Interface mutations in a minibinder against a Haloarcula HTH domain-containing protein

The target is an HTH domain-containing protein from Haloarcula.

Target sequence: MKHVDGATLYVRTPAPMATEKRRETILGRLEALRVAGAIDDVTVTYWFRQASSTDGDPVMPSVVALEAWADDHDVSLEPAFEHHARSNWFTGTNDDVVSLPVICLALLAGGDIRAVYPHVGPTGYQSVMDGIDTLEAETSAERYSSA

Starting binder sequence: PKLKFQGNMGETSLFEYDGKLYAVDKEPGEYIFAEVEDEELKKYIRERLPKDKGVPSEKEQEEVKRSLEEWIRKYQ

Predicted complex (target, then binder):
């Protein structure tokens, strides 16, 4: 019922040079929507290649929220998000890490996560670009109907 | 300027060099670098990340320093 009014783009740092143009394209399309008034906010948040739930990693609350969205909607964020239960058999310690994607888009409605990209849903893989395409189409239709 | 190890975030290593904080990933055949500019991440790394676990060897630190200096000259 609530319309998407914000986007958070999660970006890996460091990231391979080859991924930079894709990131800039995605951010440019989101920013164009914000400038046009179709959404209110675009936020870029950085994360490293992996995060650890055992170290108080500041990105983990975001990761938990994104994965909770996927659980609630019966979709998968794998393989973009991959959990590794690493145990050191020699010392008996466990390192619980999650590999994070180079880019991830969360669409927000009133502060709640409405959608996360990429994900694998009932119709197959949905890319970040698929999410932006959908957002652009939805906000275009709403502006004509609601204005 | 001296390279100072600042801990690890998973497989990503953090170093201070010439007053700036850099993240380093090891890819096949090369290191990739980025300056950490996010203030919240910088604060976490400097204040909370353990500095005495997974410390790279002197040889590894010299390799990182040389590669970082080349990267800075080329891309920064």
């Amino acid at each position: 019922m609530k319309h998407v009014d914000g986007a958070t783009l999660y970006v890996r740092t460091p990231a391979p040079m080859a991924t930079e143009k894709r990131r800039e394209t995605i951010l440019g399309r989101l920013e164009a929507l914000r400038v046009a008034g179709a959404i209110d906010d675009v936020t870029v948040t950085y994360w490293f290649r992996q995060a650890s739930s055992t170290d108080g990693d500041p990105v983990m609350p975001s990761v938990v929220a994104l994965e909770a969205w996927a659980d609630d909607h019966d979709v998968s964020l794998e393989p973009a998000f991959e959990h590794h239960a690493r145990s050191n058999w020699f010392t008996g310690t466990n390192d619980d890490v999650v590999s994070l994607p180079v880019i991830c888009l969360a669409l927000l409605a009133g502060g709640d996560i409405r959608a996360v990209y990429p994900h694998v849903g009932p119709t197959g893989y949905q890319s970040v670009m698929d999410g932006i395409d959908t957002l652009e189409a939805e906000t275009s239709a709403e502006r004509y109907s609601s204005a | 300027p001296k390279l100072k190890f600042q801990g690890n975030m998973g497989e990503t290593s953090l170093f201070e060099y010439d007053g700036k904080l850099y993240a380093v990933d090891k890819e096949p055949g090369e290191y990739i670098f980025a300056e950490v500019e996010d203030e919240e991440l910088k604060k976490y790394i400097r204040e909370r990340l353990p500095k005495d676990k997974g410390v790279p060897s002197e040889k590894e630190q010299e390799e990182v320093k040389r590669s970082l200096e080349e990267w800075i000259r080329k891309y920064q």

All structures and binding outcomes described here are computed predictions rather than measurements.

Round 1 mutates the binder's glycine 10 to arginine and aspartate 25 to leucine. Gly10 grazes target Gln50, and Asp25 rests on target Pro14. Predicted binding is weaker. No reliable binding pose emerges, so contacts cannot explain the loss.

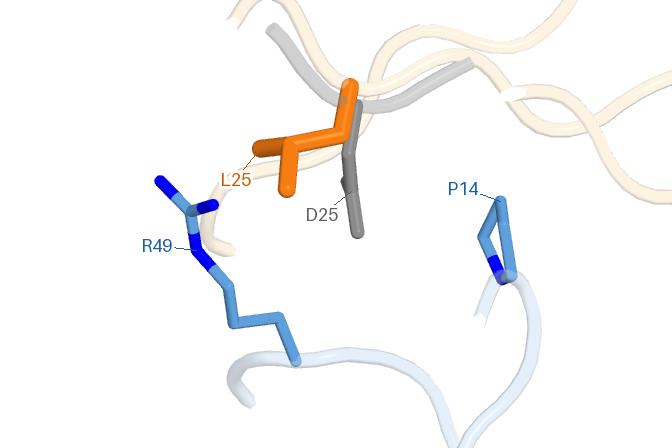
Aspartate 25 to leucine, overlaid on the earlier pose, with the old side chain gray, the new one orange and target Pro14 and Arg49 blue. Each close-up shows one of several predicted models, with close polar atoms joined by dashes; the text goes by what most predictions agree on, which may be fewer bonds.

Round 2 changes glutamate 11 to aspartate, leucine 41 to glutamate and arginine 48 to asparagine. Glu11 forms a salt bridge with target Arg49, Leu41 lies against target Tyr46 and Phe48, and Arg48 brushes target Gly56. The set is predicted to diminish binding. The pose is uncertain, but burying a carboxylate against aromatic rings is probably costly.

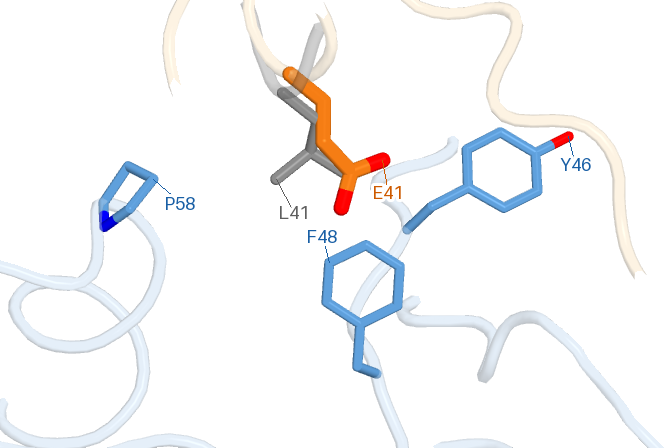
Leucine 41 to glutamate, overlaid on the earlier pose beside target Tyr46 and Phe48.

Round 3 changes methionine 9 to glutamine and aspartate 25 to asparagine, replacing residues that contact target Phe48 and Pro14, respectively. Predicted binding is improved, and this design becomes the baseline. Gln9 still meets target Phe48, reaches Ala51 and hydrogen-bonds to Asp57, while Asn25 bonds to the backbone of target Pro14. Both amides add hydrogen-bond donors, and either may help.

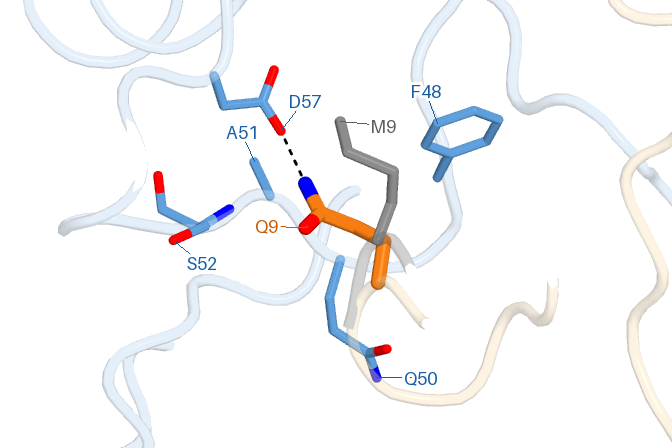
Methionine 9 to glutamine, with target Phe48, Ala51 and Asp57.

Round 4 combines valine 24 to tyrosine, phenylalanine 33 to serine and isoleucine 45 to methionine. Val24 and Phe33 only skim target Pro14, whereas Ile45 leans on target Phe48. Predicted binding is much weaker, with no dependable pose. The size changes at strand positions 24 and 33 may disturb the binder's own fold.

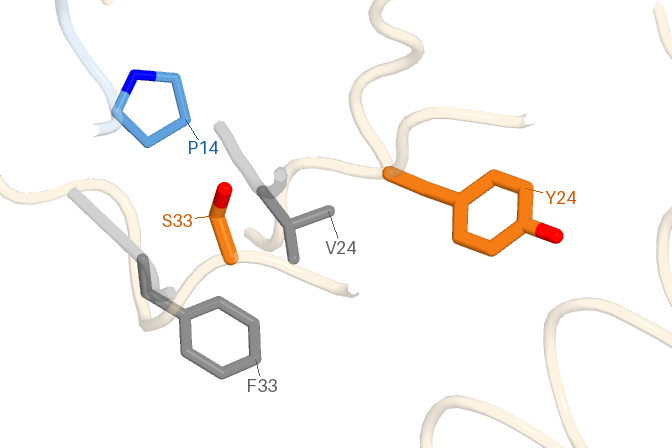
Phenylalanine 33 to serine and valine 24 to tyrosine, near target Pro14.

Round 5 mutates leucine 41 to methionine and isoleucine 45 to methionine, on the face of the first helix that meets target Phe48. The pair is predicted to weaken binding sharply. The binder cannot be placed reliably; flexible methionines may support the ring less well than branched side chains.

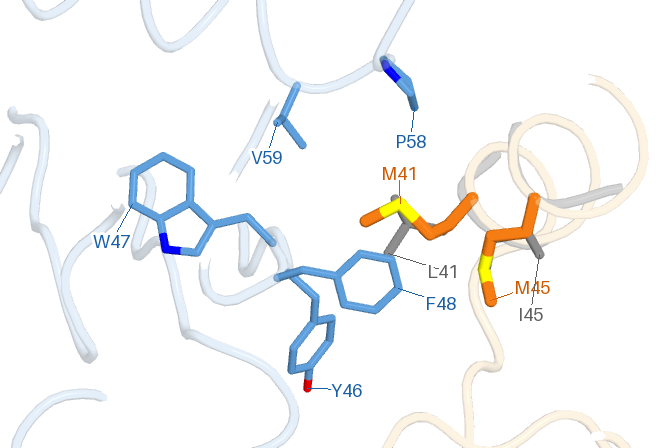
Leucine 41 and isoleucine 45, each to methionine, with target Tyr46 and Phe48.

Round 6 changes glutamine 9 to leucine, glutamate 11 to leucine and alanine 23 to isoleucine. Gln9 bonds to target Asp57, Glu11 pairs with target Arg49, and Ala23 meets target Pro14 and Phe48. Predicted binding is greatly reduced. The pose shifts, both polar links disappear, and Ile23 trades target Phe48 for Thr13. Lost polar pairing and added bulk could both contribute.

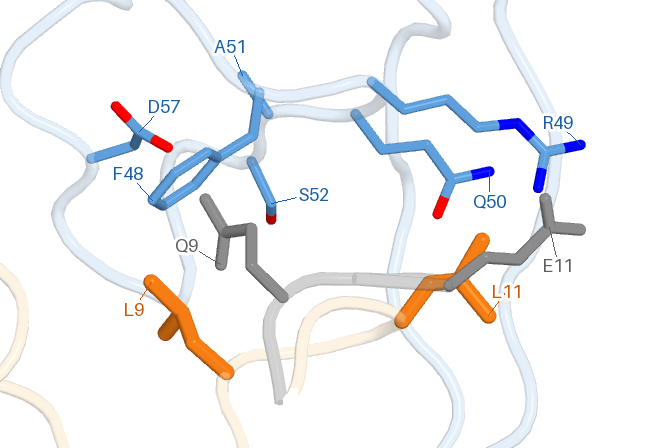
Glutamate 11 and glutamine 9, each to leucine, with target Phe48, Arg49 and Asp57.

Round 7 tries threonine 12 to serine, alanine 23 to valine and glutamate 40 to aspartate. Thr12 and Ala23 touch target Phe48, and Glu40 touches target Pro58. These mutations are predicted to diminish binding. Val23 keeps alanine's partners, but Ser12 leaves target Phe48 for a backbone hydrogen bond with Asn88, and Asp40 scarcely reaches target Pro58. The smaller side chains may loosen the packing.

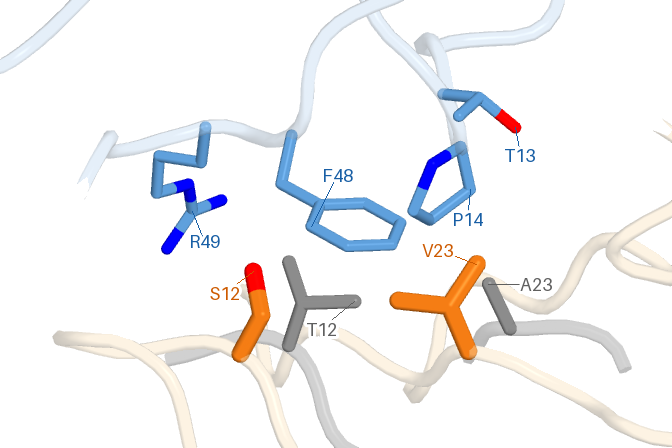
Alanine 23 to valine and threonine 12 to serine, with target Pro14 and Phe48.

Round 8 changes alanine 23 to methionine and phenylalanine 33 to methionine. Ala23 sits against target Pro14 and Phe48, while Phe33 only grazes that proline. Predicted binding is far weaker, and no clear pose results. A long side chain may not fit at position 23.

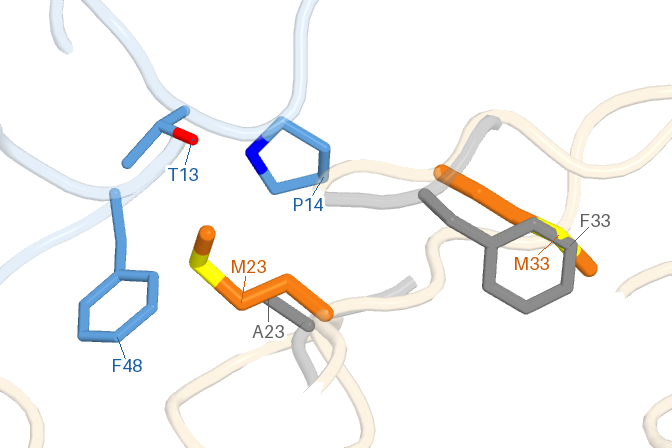
Alanine 23 and phenylalanine 33, each to methionine, with target Pro14 and Phe48.

Round 9 combines glutamate 11 to methionine, valine 24 to serine and glutamate 40 to tryptophan. On the target, the old residues respectively pair with Arg49, skim Pro14 and rest on Pro58. The combination is predicted to weaken binding greatly. Trp40 keeps the proline contact, but Met11 cannot form the salt bridge, and binder Tyr44 loses target Asp55 and Gly56. Either loss could matter.

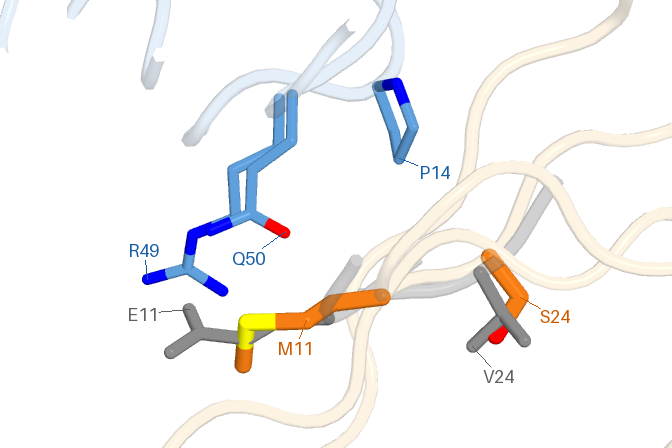
Glutamate 11 to methionine and valine 24 to serine, with target Pro14, Arg49 and Gln50.

Round 10 changes glutamate 27 to aspartate, valine 36 to isoleucine and arginine 48 to tyrosine. Glu27 pairs with target Arg49, Val36 contacts target Phe48, and Arg48 bonds to the backbone of target Asp55. Predicted binding is stronger, and all three enter the baseline. Asp27 preserves the salt bridge, but Ile36 and Tyr48 make only glancing contact and binder Asn25 loses its hydrogen bond, leaving the gain unexplained.

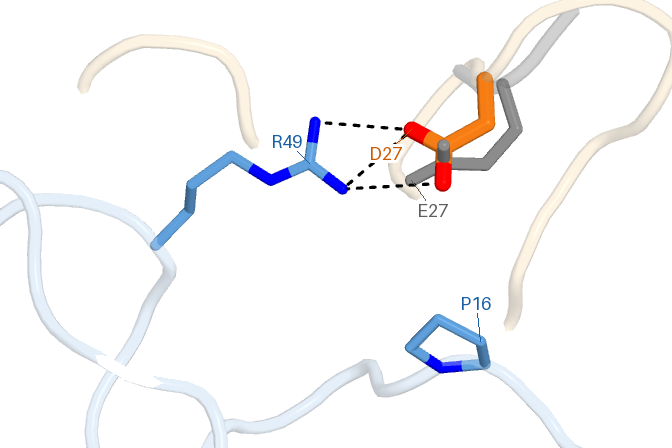
Glutamate 27 to aspartate, with target Pro16 and Arg49.

Round 11 tries glycine 10 to isoleucine, valine 24 to isoleucine and glutamate 40 to lysine. Gly10 and Val24 brush target Gln50 and Pro14, respectively, and Glu40 lies on target Pro58. Predicted binding is sharply reduced. Without a trustworthy pose, the cause is unclear.

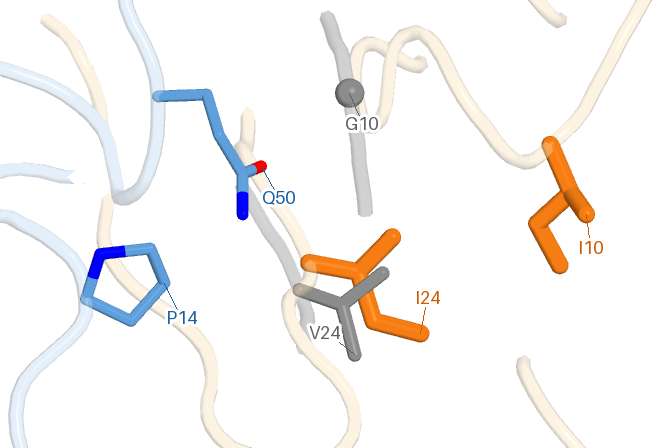
Glycine 10 and valine 24, each to isoleucine, overlaid on the earlier pose near target Gln50 and Pro14.

Round 12 combines glycine 10 to isoleucine, glutamate 11 to asparagine and phenylalanine 33 to methionine. Gly10 and Phe33 hardly reach the target, whereas Glu11 engages its Arg49 and Gln50. The set is predicted to boost binding and becomes the baseline. Ile10 nestles against target Gln50, Ala51 and Val97, and binder Tyr44 gains a hydrogen bond to the backbone of target Asp55. These contacts may outweigh the salt bridge lost at position 11.

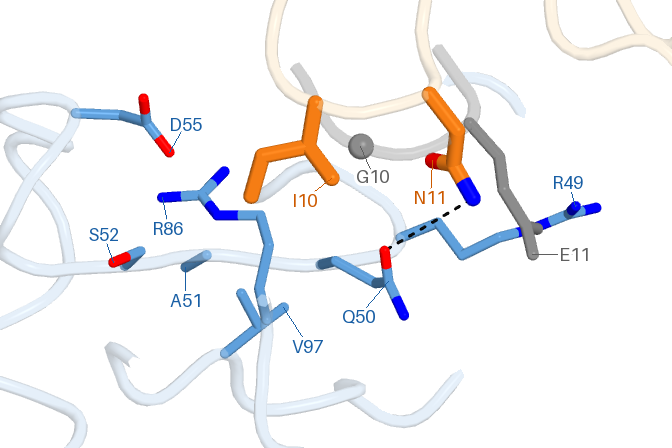
Glycine 10 to isoleucine and glutamate 11 to asparagine, with target Arg49, Gln50, Ala51 and Val97.

Round 13 changes glutamine 9 to isoleucine and asparagine 11 to glutamate. Gln9 hydrogen-bonds to the target's Asp57 and Gln50 backbone, while Asn11 skims target Arg49 and Gln50. Predicted binding is much weaker. Ile9 retains only target Phe48, Glu11 pairs with target Arg86, and binder Tyr44 loses contacts. As in round 6, a hydrocarbon seems a poor substitute for the amide at position 9.

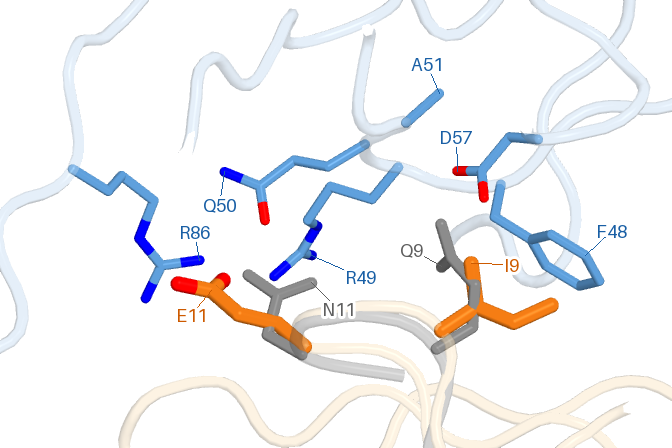
Glutamine 9 to isoleucine and asparagine 11 to glutamate, with target Phe48, Asp57 and Arg86.

Round 14 mutates threonine 12 to aspartate and tyrosine 44 to leucine. Both old residues touch target Phe48, and Tyr44 also lies along and hydrogen-bonds to the target's Asp55–Pro58 loop. The pair is predicted to diminish binding greatly. The pose is unresolved, but leucine lacks tyrosine's ring and hydroxyl, and aspartate probably suits the aromatic patch poorly.

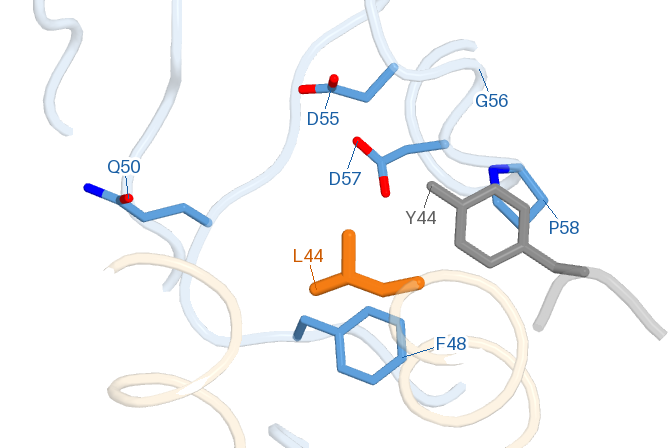
Tyrosine 44 to leucine, overlaid on the earlier pose beside target Phe48, Asp55 and Asp57.

Round 15 changes isoleucine 36 to methionine and tyrosine 44 to proline. Ile36 rests on target Thr13, and Tyr44 spans target Phe48 and the Asp55–Pro58 loop. Predicted binding is far weaker, with no reliable placement. Proline probably distorts the helix as well as removing the tyrosine's contacts.

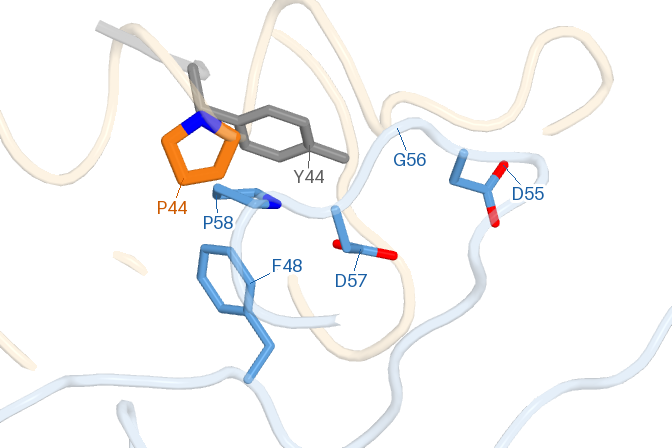
Tyrosine 44 to proline, overlaid on the earlier pose beside target Phe48, Asp57 and Pro58.

Round 16 tries alanine 34 to valine, aspartate 38 to asparagine and leucine 41 to phenylalanine. Ala34 contacts target Pro14, Asp38 target Tyr46, and Leu41 target Tyr46 and Phe48. The mutations are predicted to weaken binding severely. No convincing pose is found, possibly because the larger residues crowd the interface.

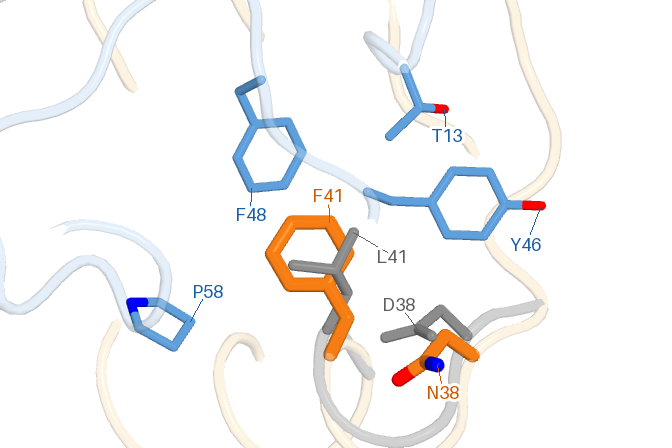
Leucine 41 to phenylalanine and aspartate 38 to asparagine, overlaid on the earlier pose near target Tyr46 and Phe48.

Round 17 changes isoleucine 10 to glycine, aspartate 27 to glutamate and methionine 33 to phenylalanine. Ile10 covers target Gln50, Ala51 and Val97, Asp27 pairs with target Arg49, and Met33 grazes target Pro14 and Ala15. Predicted binding is greatly reduced. Glu27 keeps the salt bridge, and Gly10 and binder Asn11 form new hydrogen bonds, which may not make up for the isoleucine's packing.

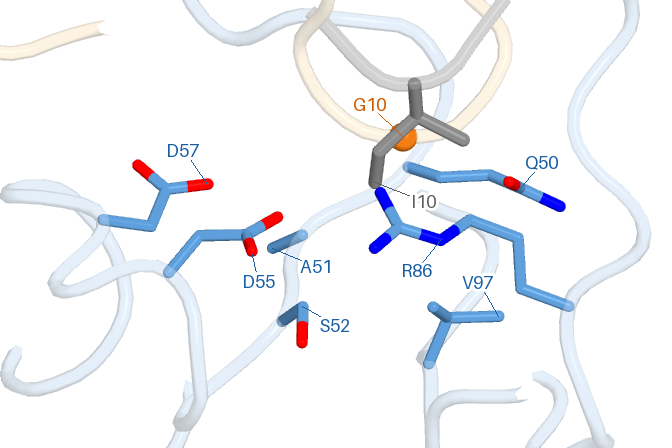
Isoleucine 10 to glycine, with target Gln50, Ala51 and Val97.

Round 18 mutates aspartate 27 to leucine and aspartate 38 to glutamate, replacing partners of target Arg49 and Tyr46, respectively. Predicted binding is weaker. Glu38 still meets the tyrosine, but Leu27 finds no lasting contact, making the lost salt bridge the likelier cause.

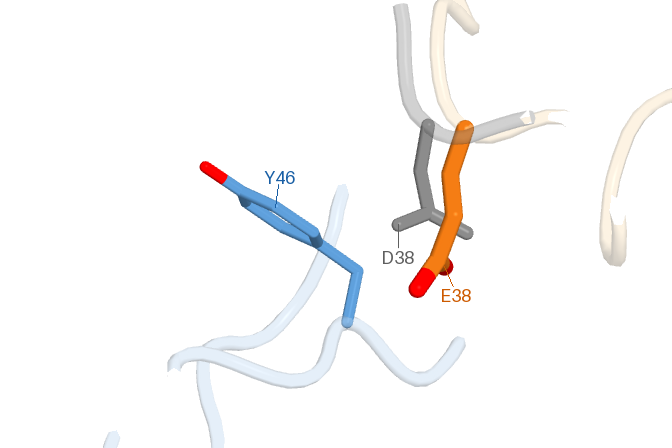
Aspartate 38 to glutamate, with target Tyr46.

The best design is the round 12 baseline, which is predicted to bind far more strongly than the start. It carries forward Gln9, Ile10, Asn11, Asn25, Asp27, Met33, Ile36 and Tyr48.

Final binder sequence: PKLKFQGNQINTSLFEYDGKLYAVNKDPGEYIMAEIEDEELKKYIREYLPKDKGVPSEKEQEEVKRSLEEWIRKYQ

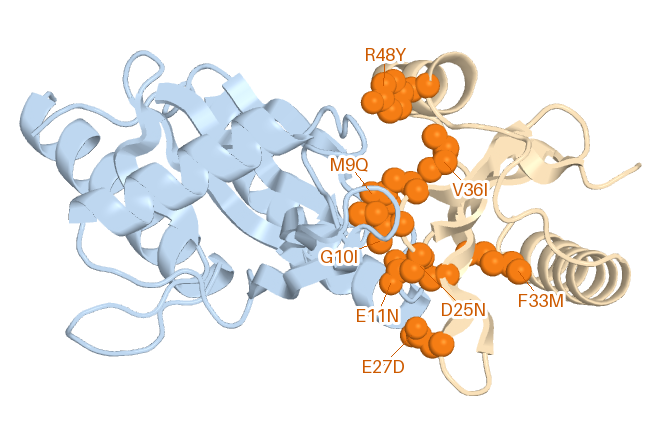
The final complex, with the target pale blue, the binder pale orange and side chains that differ from the start as orange spheres.

Although no mutation is tested alone, the predictions favor a binder that surrounds target Phe48 with Gln9, Thr12, Leu41 and Tyr44, with the glutamine and tyrosine also hydrogen-bonding to the loop around target Asp57. They favor a branched hydrophobic residue at binder position 10 near target Val97, an acid at 27 facing target Arg49, and small residues at 23 and 34 beside target Pro14, which binder Ile32 also covers. They argue against putting charge or extra bulk at position 41, enlarging the alanines, or replacing the polar contacts at 9, 27 and 44 with nonpolar side chains.